# A nanobody against an Lrp family regulator

The target is an Lrp family DNA-binding transcriptional regulator from Micromonospora krabiensis.

Target sequence: MRWRRRRPRYRACLRRVRRLEAEGVITGYTAVVNPAKLGRGFEVLLHVDLAPMAFTAVEAFAHRIAAMDEVVELRRMFGIPDYLIRVQIADMDAYERWLTTQLLGAPAIARADSRMTMKLIKPAR

Starting nanobody, numbered sequentially along its chain: EVQLVESGGGLVQAGGSLRLSCVASGITIEDNYLAWYRQPPGNERDWVATIHKPHAAYADSVKGRFTVSRDNAKNTLYLQMNSLEPEDTATYYCWDENNDIWGQGTLVTVSS

Computed backbone of the complex, before any changes:
Amino acid sequence: MRWRRRRPRYRACLRRVRRLEAEGVITGYTAVVNPAKLGRGFEVLLHVDLAPMAFTAVEAFAHRIAAMDEVVELRRMFGIPDYLIRVQIADMDAYERWLTTQLLGAPAIARADSRMTMKLIKPAR
Amino acid sequence: EVQLVESGGGLVQAGGSLRLSCVASGITIEDNYLAWYRQPPGNERDWVATIHKPHAAYADSVKGRFTVSRDNAKNTLYLQMNSLEPEDTATYYCWDENNDIWGQGTLVTVSS
């Protein structure tokens, strides 16, 4: 009896999902979470230009920033700015402390420009 | 004269632990951006960990196993390495980003 269980519609759907996973079309699953409910409702798009520095200093900067929980996206950019950093944090006071203590003191930073989202009209998927 | 001197390297069995030290002289490291790098035999130097004041960051390959810390009174940076694996075999260097100064390195060999 167990060997002959048939659920044609559900099994067909599962096979399609398994194939998409195997082919790398589906790379993972995640919950969509409201950052404000996690105490991270303040978002900044931070633009950074680097000072002329040795490669190791540039590398250390990127690794240090990428490891921070407040940093939800880090991109090395062609052109200007050198880096785009998306930060999610509790509020403006927390952002100022984070920026001052963790970012602006670094020898690698020539310029930092904080841009706050006015309204999120269409979120990324 | 400004110097960083690493110590504490050696031969250790897989699964073992070592604590590396980096003693600074000629500078005060308390406010500086400090890091550990390692160079495996025949390979390029890889980032391991960074510390600035209370905040630290780690390479994915060492997260949960390595801990960076410092003792400001001794002007010393530390790397505690637990659950060592053969792929952790390398020369370990400390680096002061603010002054762009490297130590001489200390060799860690992890045997199977």

All structures and outcomes here are computed predictions, not laboratory measurements.

## CDR1 and the neighboring loops

Step 1. Nanobody Tyr33 in CDR1 lies against target Arg64, Gly105, Ala106 and Pro107, hydrogen-bonding to the Ala106 backbone. Ala57 in CDR2 just grazes target Arg64 and Ala67. What do the mutations p.Tyr33Trp and p.Ala57Val do together?

Result: The pair comes out ahead in the prediction and becomes the template, the design on which further mutations are made. Trp33 adds target Gln102 and moves its hydrogen bond to the Gly105 backbone, while Val57 rests against target Arg64, Ala67 and Met68. Both larger side chains probably bury more surface, but neither can be credited alone.

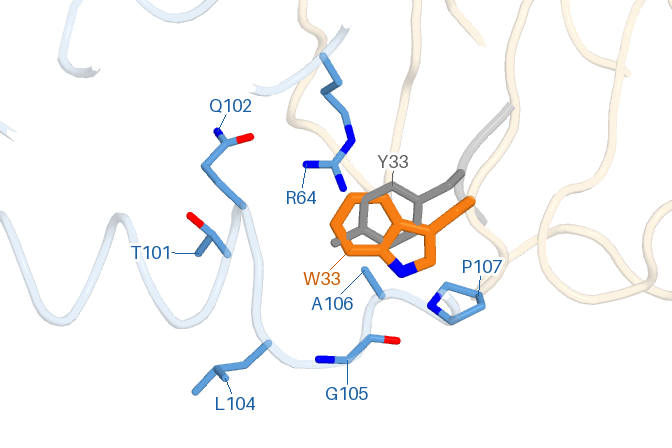
Nanobody p.Tyr33Trp, with the old side chain gray, the new one orange, and target residues including Arg64, Gln102 and Gly105 blue. These views use one predicted model apiece and draw its polar contacts as dashes; only those that persist from model to model count as bonds in the text.

Step 2. Nanobody Trp33 spans target Arg64, Gln102 and the Gly105 to Pro107 loop. How does p.Trp33Asp fare?

Result: This variant is far less likely to bind, by the model, and has no reliable placement on the target. Aspartate could in principle pair with arginine, but is probably too small and polar to replace a broad aromatic face.

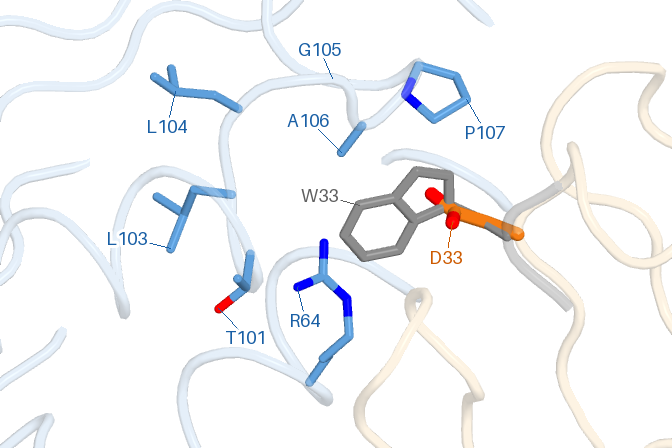
The p.Trp33Asp variant laid onto the template's pose, near target Arg64 and Gly105.

Step 3. Glu97 in the nanobody's CDR3 touches target Pro107. What follows from p.Glu97Ser?

Result: The design falls far behind in the prediction, with no dependable complex. Serine gives up both length and negative charge, and either could matter. The proline contact alone does not explain so large a loss.

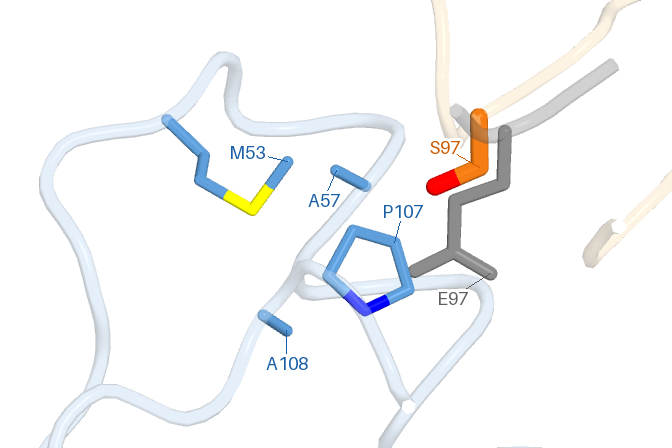
Nanobody p.Glu97Ser beside target Met53, Ala57 and Pro107.

Step 4. Nanobody Trp33 covers target Arg64, Gln102 and the nearby loop, while nanobody Val57 meets target Arg64, Ala67 and Met68. What happens with p.Trp33Tyr and p.Val57Gly?

Result: By the model, binding is much less likely, and the pose is uncertain. The starting design docks with Tyr33, so suspicion falls on glycine, which removes a side chain and loosens the backbone. This step does not isolate it, however.

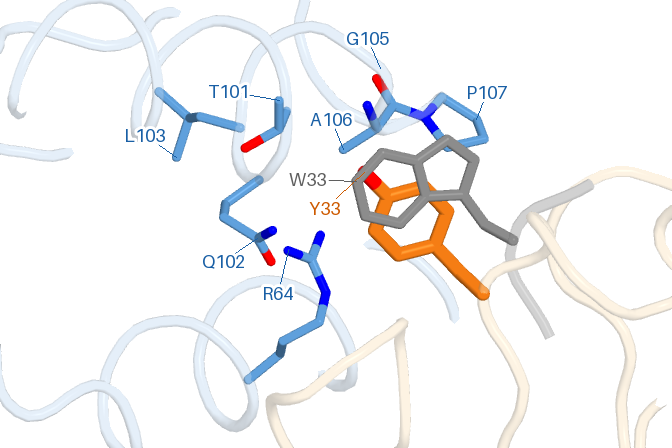
Nanobody p.Trp33Tyr with target Arg64, Gln102 and Pro107.

## CDR2 and CDR3

Step 5. His55 in the nanobody's CDR2 leans on target Thr101. What is the effect of p.His55Phe?

Result: The prediction is about level, and the template keeps histidine. Phe55 touches the same threonine, suggesting that either ring serves here.

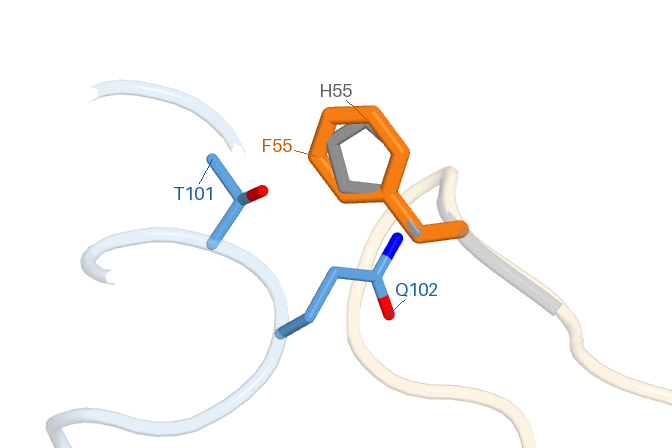
Nanobody p.His55Phe next to target Thr101 and Gln102.

Step 6. Nanobody His52 in CDR2 only brushes target Thr101, and Asp100 in CDR3 hardly reaches target Ala54. How does the design respond to p.His52Leu and p.Asp100Thr?

Result: It comes out far ahead in the prediction, and both mutations enter the template. The pose shifts, placing Leu52 on target Ala67 and Met68, and Thr100 on target Met53 and Pro107. Nanobody Tyr37 gains target Ala60 and His63, and nanobody Glu97 gains target Phe61, although Trp33 loses its hydrogen bond and proline contact. The less polar side chains plausibly suit these hydrophobic patches, but their separate shares are unknown.

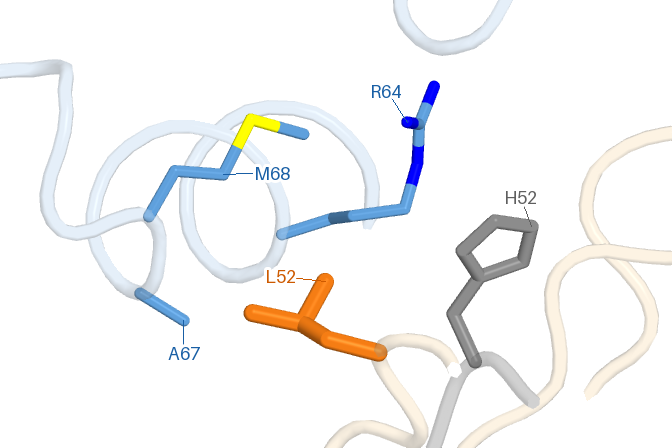
Nanobody p.His52Leu near target Arg64, Ala67 and Met68, with the old binder laid onto the new pose.

Step 7. Nanobody Glu97 now lies against target Phe61 and forms a salt bridge with target Arg64. Its CDR3 neighbor Asn98 skims target Pro107. What comes of p.Glu97Leu with p.Asn98Lys?

Result: The pair is far less likely to bind, by the model, which finds no convincing pose. Leucine cannot form the salt bridge, and lysine adds positive charge near an arginine. Together with step 3, this suggests that the glutamate matters.

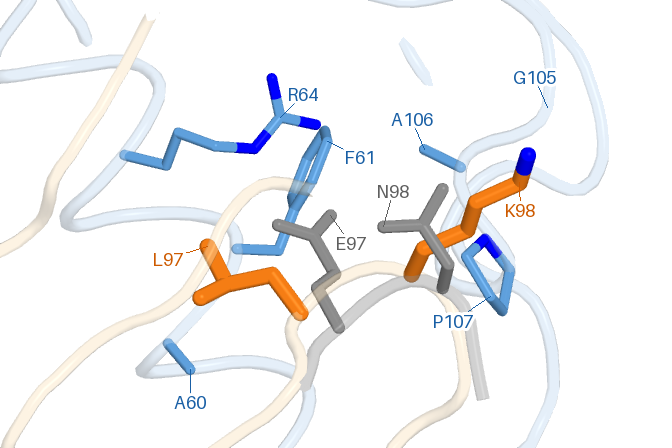
The p.Glu97Leu and p.Asn98Lys variant laid onto the template's pose, near target Phe61, Arg64 and Pro107.

Step 8. Nanobody Val57 contacts target Ala67, and nanobody Thr100 contacts target Met53 and Pro107. Where do p.Val57Ala and p.Thr100Gln leave the design?

Result: It comes out behind in the prediction. Gln100 keeps both partners, but nanobody Ala57 scarcely reaches target Ala67. Nanobody Tyr37 also loses target His63, and Leu52 loses target Met68. Looser packing along the helix may be responsible, and either mutation could contribute.

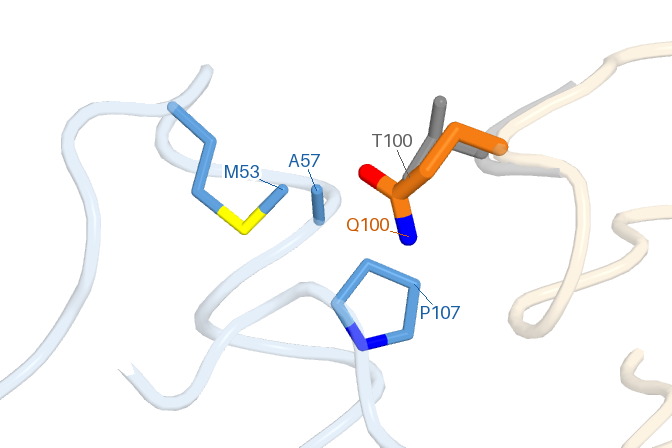
Nanobody p.Thr100Gln among target Met53, Ala57 and Pro107.

Step 9. Nanobody Leu52 sits against target Ala67 and Met68. How does p.Leu52Phe compare?

Result: Phenylalanine puts the design far behind in the prediction. It makes no lasting target contact, and nanobody Tyr37 loses target His63. Both side chains are hydrophobic, so shape is the likelier problem: a large, rigid ring may not fit where leucine does.

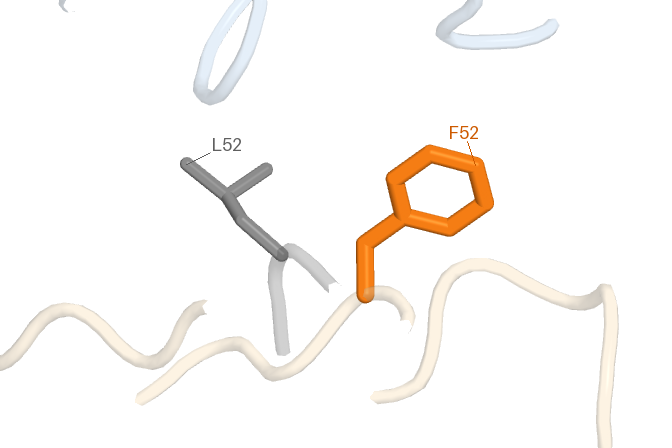
Nanobody p.Leu52Phe, with the old binder laid onto the new pose and no target residue close enough to draw.

Step 10. Nanobody Trp33 covers target Arg64, Gln102, Gly105 and Ala106, while Leu52 meets target Ala67 and Met68. What do p.Trp33Leu and p.Leu52Glu bring?

Result: Binding becomes far less likely, by the model, and no trustworthy complex emerges. Losing the aromatic face, placing a charge beside a hydrophobic patch, or both could account for this.

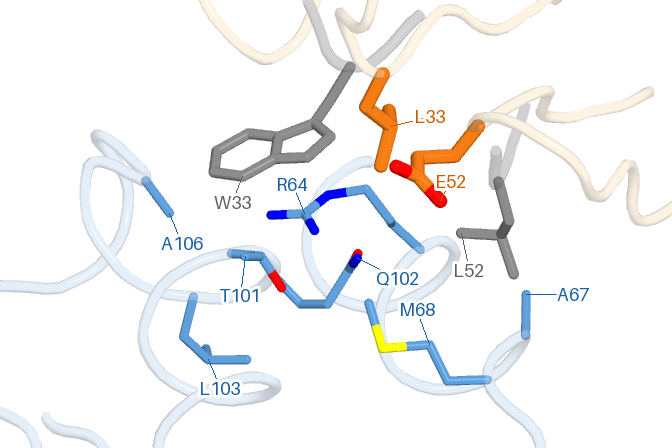
The p.Trp33Leu and p.Leu52Glu variant laid onto the template's pose, near target Arg64, Met68 and Gln102.

Step 11. Nanobody Leu52 touches target Ala67 and Met68, and Thr100 touches target Met53 and Pro107. What happens with p.Leu52Asn and p.Thr100Ile?

Result: The variant is about as likely to bind, by the model, so the template stands. Asn52 only grazes target Arg64 and Met68, while Ile100 keeps threonine's partners. Asparagine may be tolerated because it is close to leucine in size, or isoleucine may offset a loss.

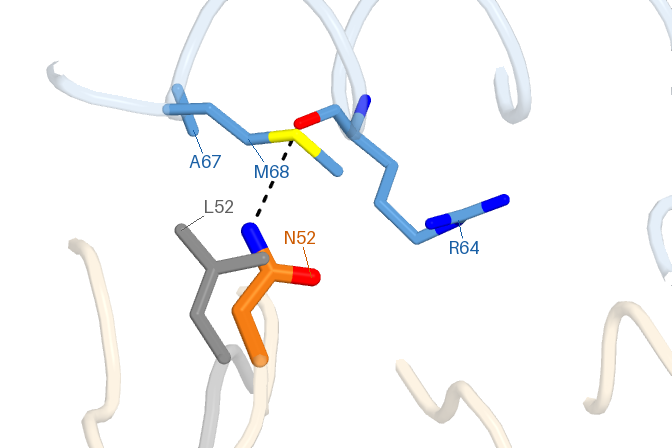
Nanobody p.Leu52Asn facing target Arg64, Ala67 and Met68.

## Around target Arg64 and Gln102

Step 12. Thr50 in the nanobody's CDR2 rests on target Arg64. What does p.Thr50Ile do?

Result: The mutation comes out ahead in the prediction and joins the template. Ile50 reaches target His63 as well as Arg64. The larger, nonpolar side chain probably fits more snugly against the histidine ring and the hydrocarbon part of the arginine.

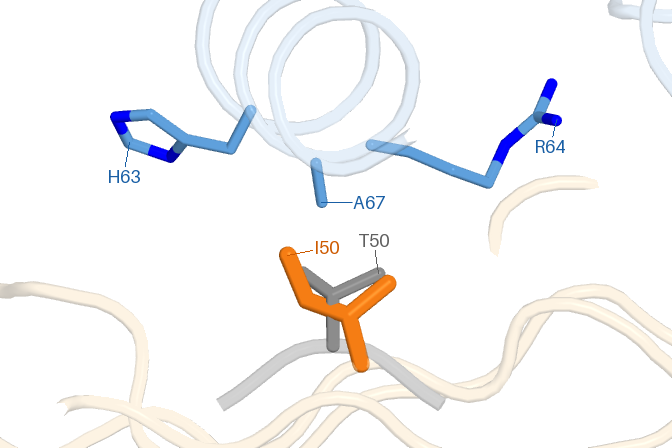
Nanobody p.Thr50Ile beside target His63, Arg64 and Ala67.

Step 13. Nanobody Ile50 contacts target His63 and Arg64, and Leu52 now contacts target Arg64, Ala67 and Met68. How do p.Ile50Asp and p.Leu52Trp fare?

Result: They land far behind in the prediction, without a settled pose. Aspartate probably sacrifices nonpolar packing, and tryptophan may crowd the site as phenylalanine seems to. The two effects cannot be separated here.

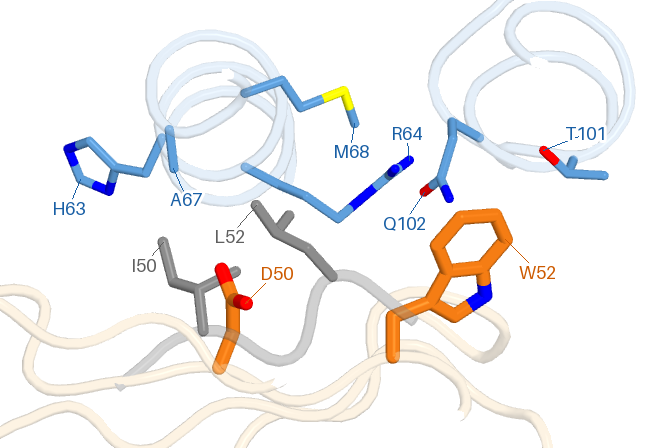
The p.Ile50Asp and p.Leu52Trp variant laid onto the template's pose, near target His63, Arg64 and Met68.

Step 14. Nanobody Trp33 lies over target Arg64, Gln102, Gly105 and Ala106, and Thr100 meets target Met53 and Pro107. What follows from p.Trp33Tyr with p.Thr100Gln?

Result: The combination is less likely to bind, by the model. Tyr33 hydrogen-bonds to the backbone of target Thr101 and Gln102, and Gln100 adds target Ala57. However, nanobody framework Trp102 loses its packing and hydrogen bond with target Thr56, which may outweigh those additions.

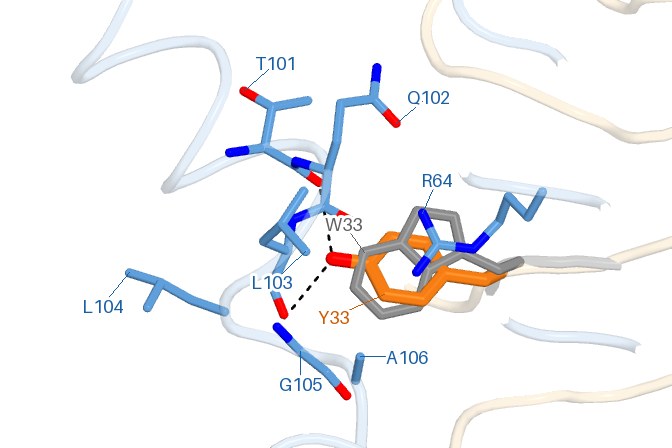
Nanobody p.Trp33Tyr near target Arg64, Thr101 and Gln102.

Step 15. Starting from the same template and the same Trp33 contacts, what does p.Trp33Tyr do alone?

Result: The two designs roughly tie in the prediction, and tryptophan stays. Tyr33 hydrogen-bonds to the backbone of target Thr101, Gln102 and Gly105. Meanwhile, nanobody Lys53 loses its backbone hydrogen bond to target Gln102, and Thr100 loses target Pro107. These changes seem to balance, which points to Gln100 as the liability in step 14, at least alongside tyrosine.

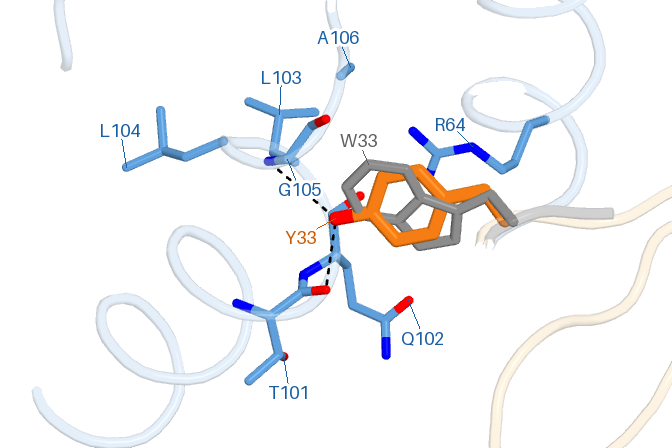
Nanobody p.Trp33Tyr with target Thr101, Gln102 and Gly105.

## CDR2 along the target helix

Step 16. In the nanobody's CDR2, the Lys53 backbone hydrogen-bonds to target Gln102, and Val57 touches target Ala67. What is the effect of p.Lys53Phe and p.Val57Asn?

Result: The variant comes out behind in the prediction. Asn57 keeps the contact with target Ala67 and adds a hydrogen bond to its backbone, but Phe53 finds no stable partner. The loop may shift, or partly burying a polar amide may cost more than the new bond returns.

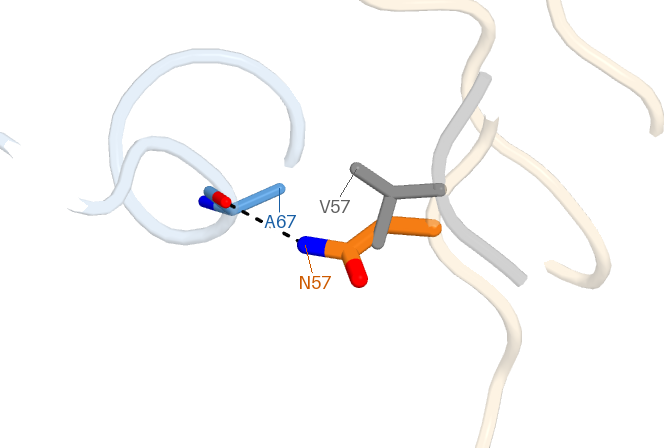
Nanobody p.Val57Asn next to target Ala67.

Step 17. Nanobody Leu52 rests on target Arg64, Ala67 and Met68, while nanobody Glu97 touches target Phe61 and pairs with Arg64. What comes of p.Leu52Tyr and p.Glu97Val?

Result: By the model, this design is far less likely to bind and cannot be placed reliably. It combines two suspected liabilities, a large ring at position 52 and loss of the salt bridge, and either might suffice.

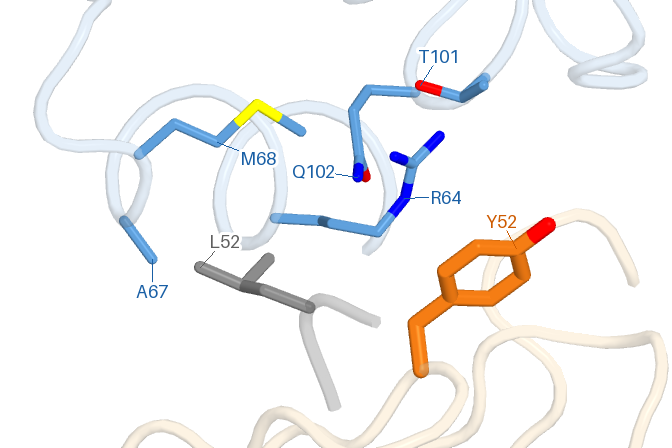
Nanobody p.Leu52Tyr near target Arg64, Ala67 and Met68, with the variant laid onto the template's pose.

Step 18. Nanobody Ile29 in CDR1 has no consistent target contact, whereas Ile50 touches target His63 and Arg64. How do p.Ile29Leu and p.Ile50Thr compare with the template?

Result: They fall behind in the prediction. Leu29 also lacks a regular partner, and Thr50 retains only target Arg64. Since this reverses step 12, the lost histidine contact is the likelier cause.

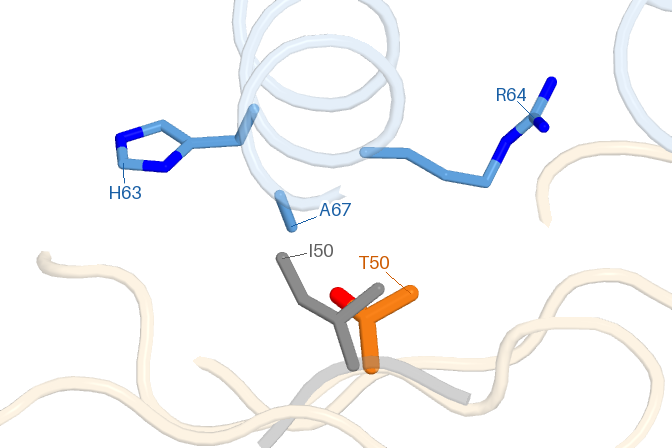
Nanobody p.Ile50Thr facing target His63, Arg64 and Ala67.

Step 19. Nanobody Leu52 meets target Arg64, Ala67 and Met68, and Thr100 meets target Met53 and Pro107. What do p.Leu52Val and p.Thr100Ile do?

Result: The prediction is essentially unchanged, and the template is kept. Val52 touches only target Met68, Ile100 retains both partners, and nanobody Lys53 gains target Thr101. A smaller residue at position 52 again appears acceptable, at least with Ile100.

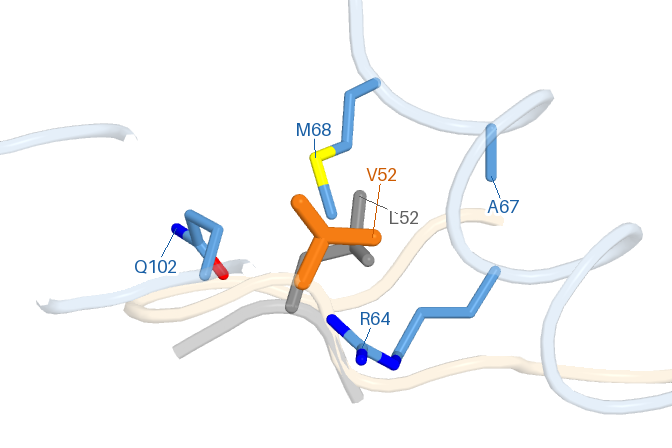
Nanobody p.Leu52Val near target Arg64, Ala67, Met68 and Gln102.

## The whole interface

The best design is the template from step 12, carrying p.Tyr33Trp, p.Thr50Ile, p.His52Leu, p.Ala57Val and p.Asp100Thr. It comes out far ahead of the starting nanobody in the prediction, and its interface is modelled with confidence.

Final sequence: EVQLVESGGGLVQAGGSLRLSCVASGITIEDNWLAWYRQPPGNERDWVAIILKPHAVYADSVKGRFTVSRDNAKNTLYLQMNSLEPEDTATYYCWDENNTIWGQGTLVTVSS

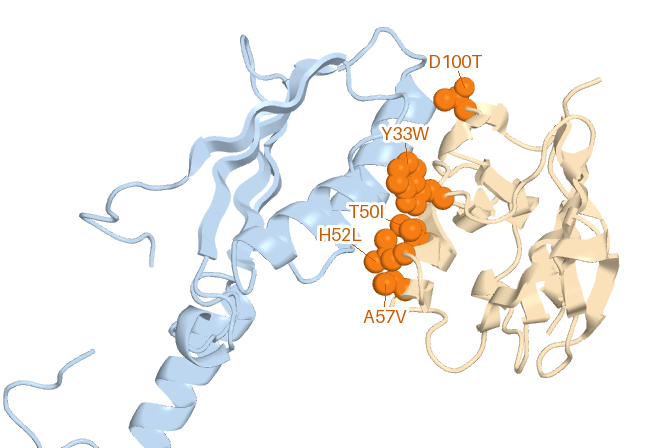
The final complex, with the target pale blue, the nanobody pale orange, and side chains that differ from the start as orange spheres.

The predictions favor a binder that surrounds target Arg64 and covers the nonpolar patches nearby. Nanobody position 33 suits tryptophan or tyrosine, bridging that arginine and the target's Gly105 loop. Position 97 suits glutamate, which supplies the salt bridge.

Along the target helix, they favor medium-sized aliphatic side chains in CDR2: Ile50 against target His63 and Arg64, Leu52 against target Arg64, Ala67 and Met68, and Val57 against target Ala67. In CDR3, position 100 suits threonine against target Met53 and Pro107, and isoleucine there does about as well when paired with valine or asparagine at 52. Nanobody Tyr37, Trp47, Trp95 and Trp102 line the target helix from Thr56 to His63, although no mutation tests them.

The predictions argue most directly against aspartate at nanobody position 33, phenylalanine at 52 and serine at 97. Paired mutations add less certain warnings against other large rings or a charge at 52, aspartate at 50, leucine at 33, nonpolar residues at 97, very small residues at 57 and glutamine at 100.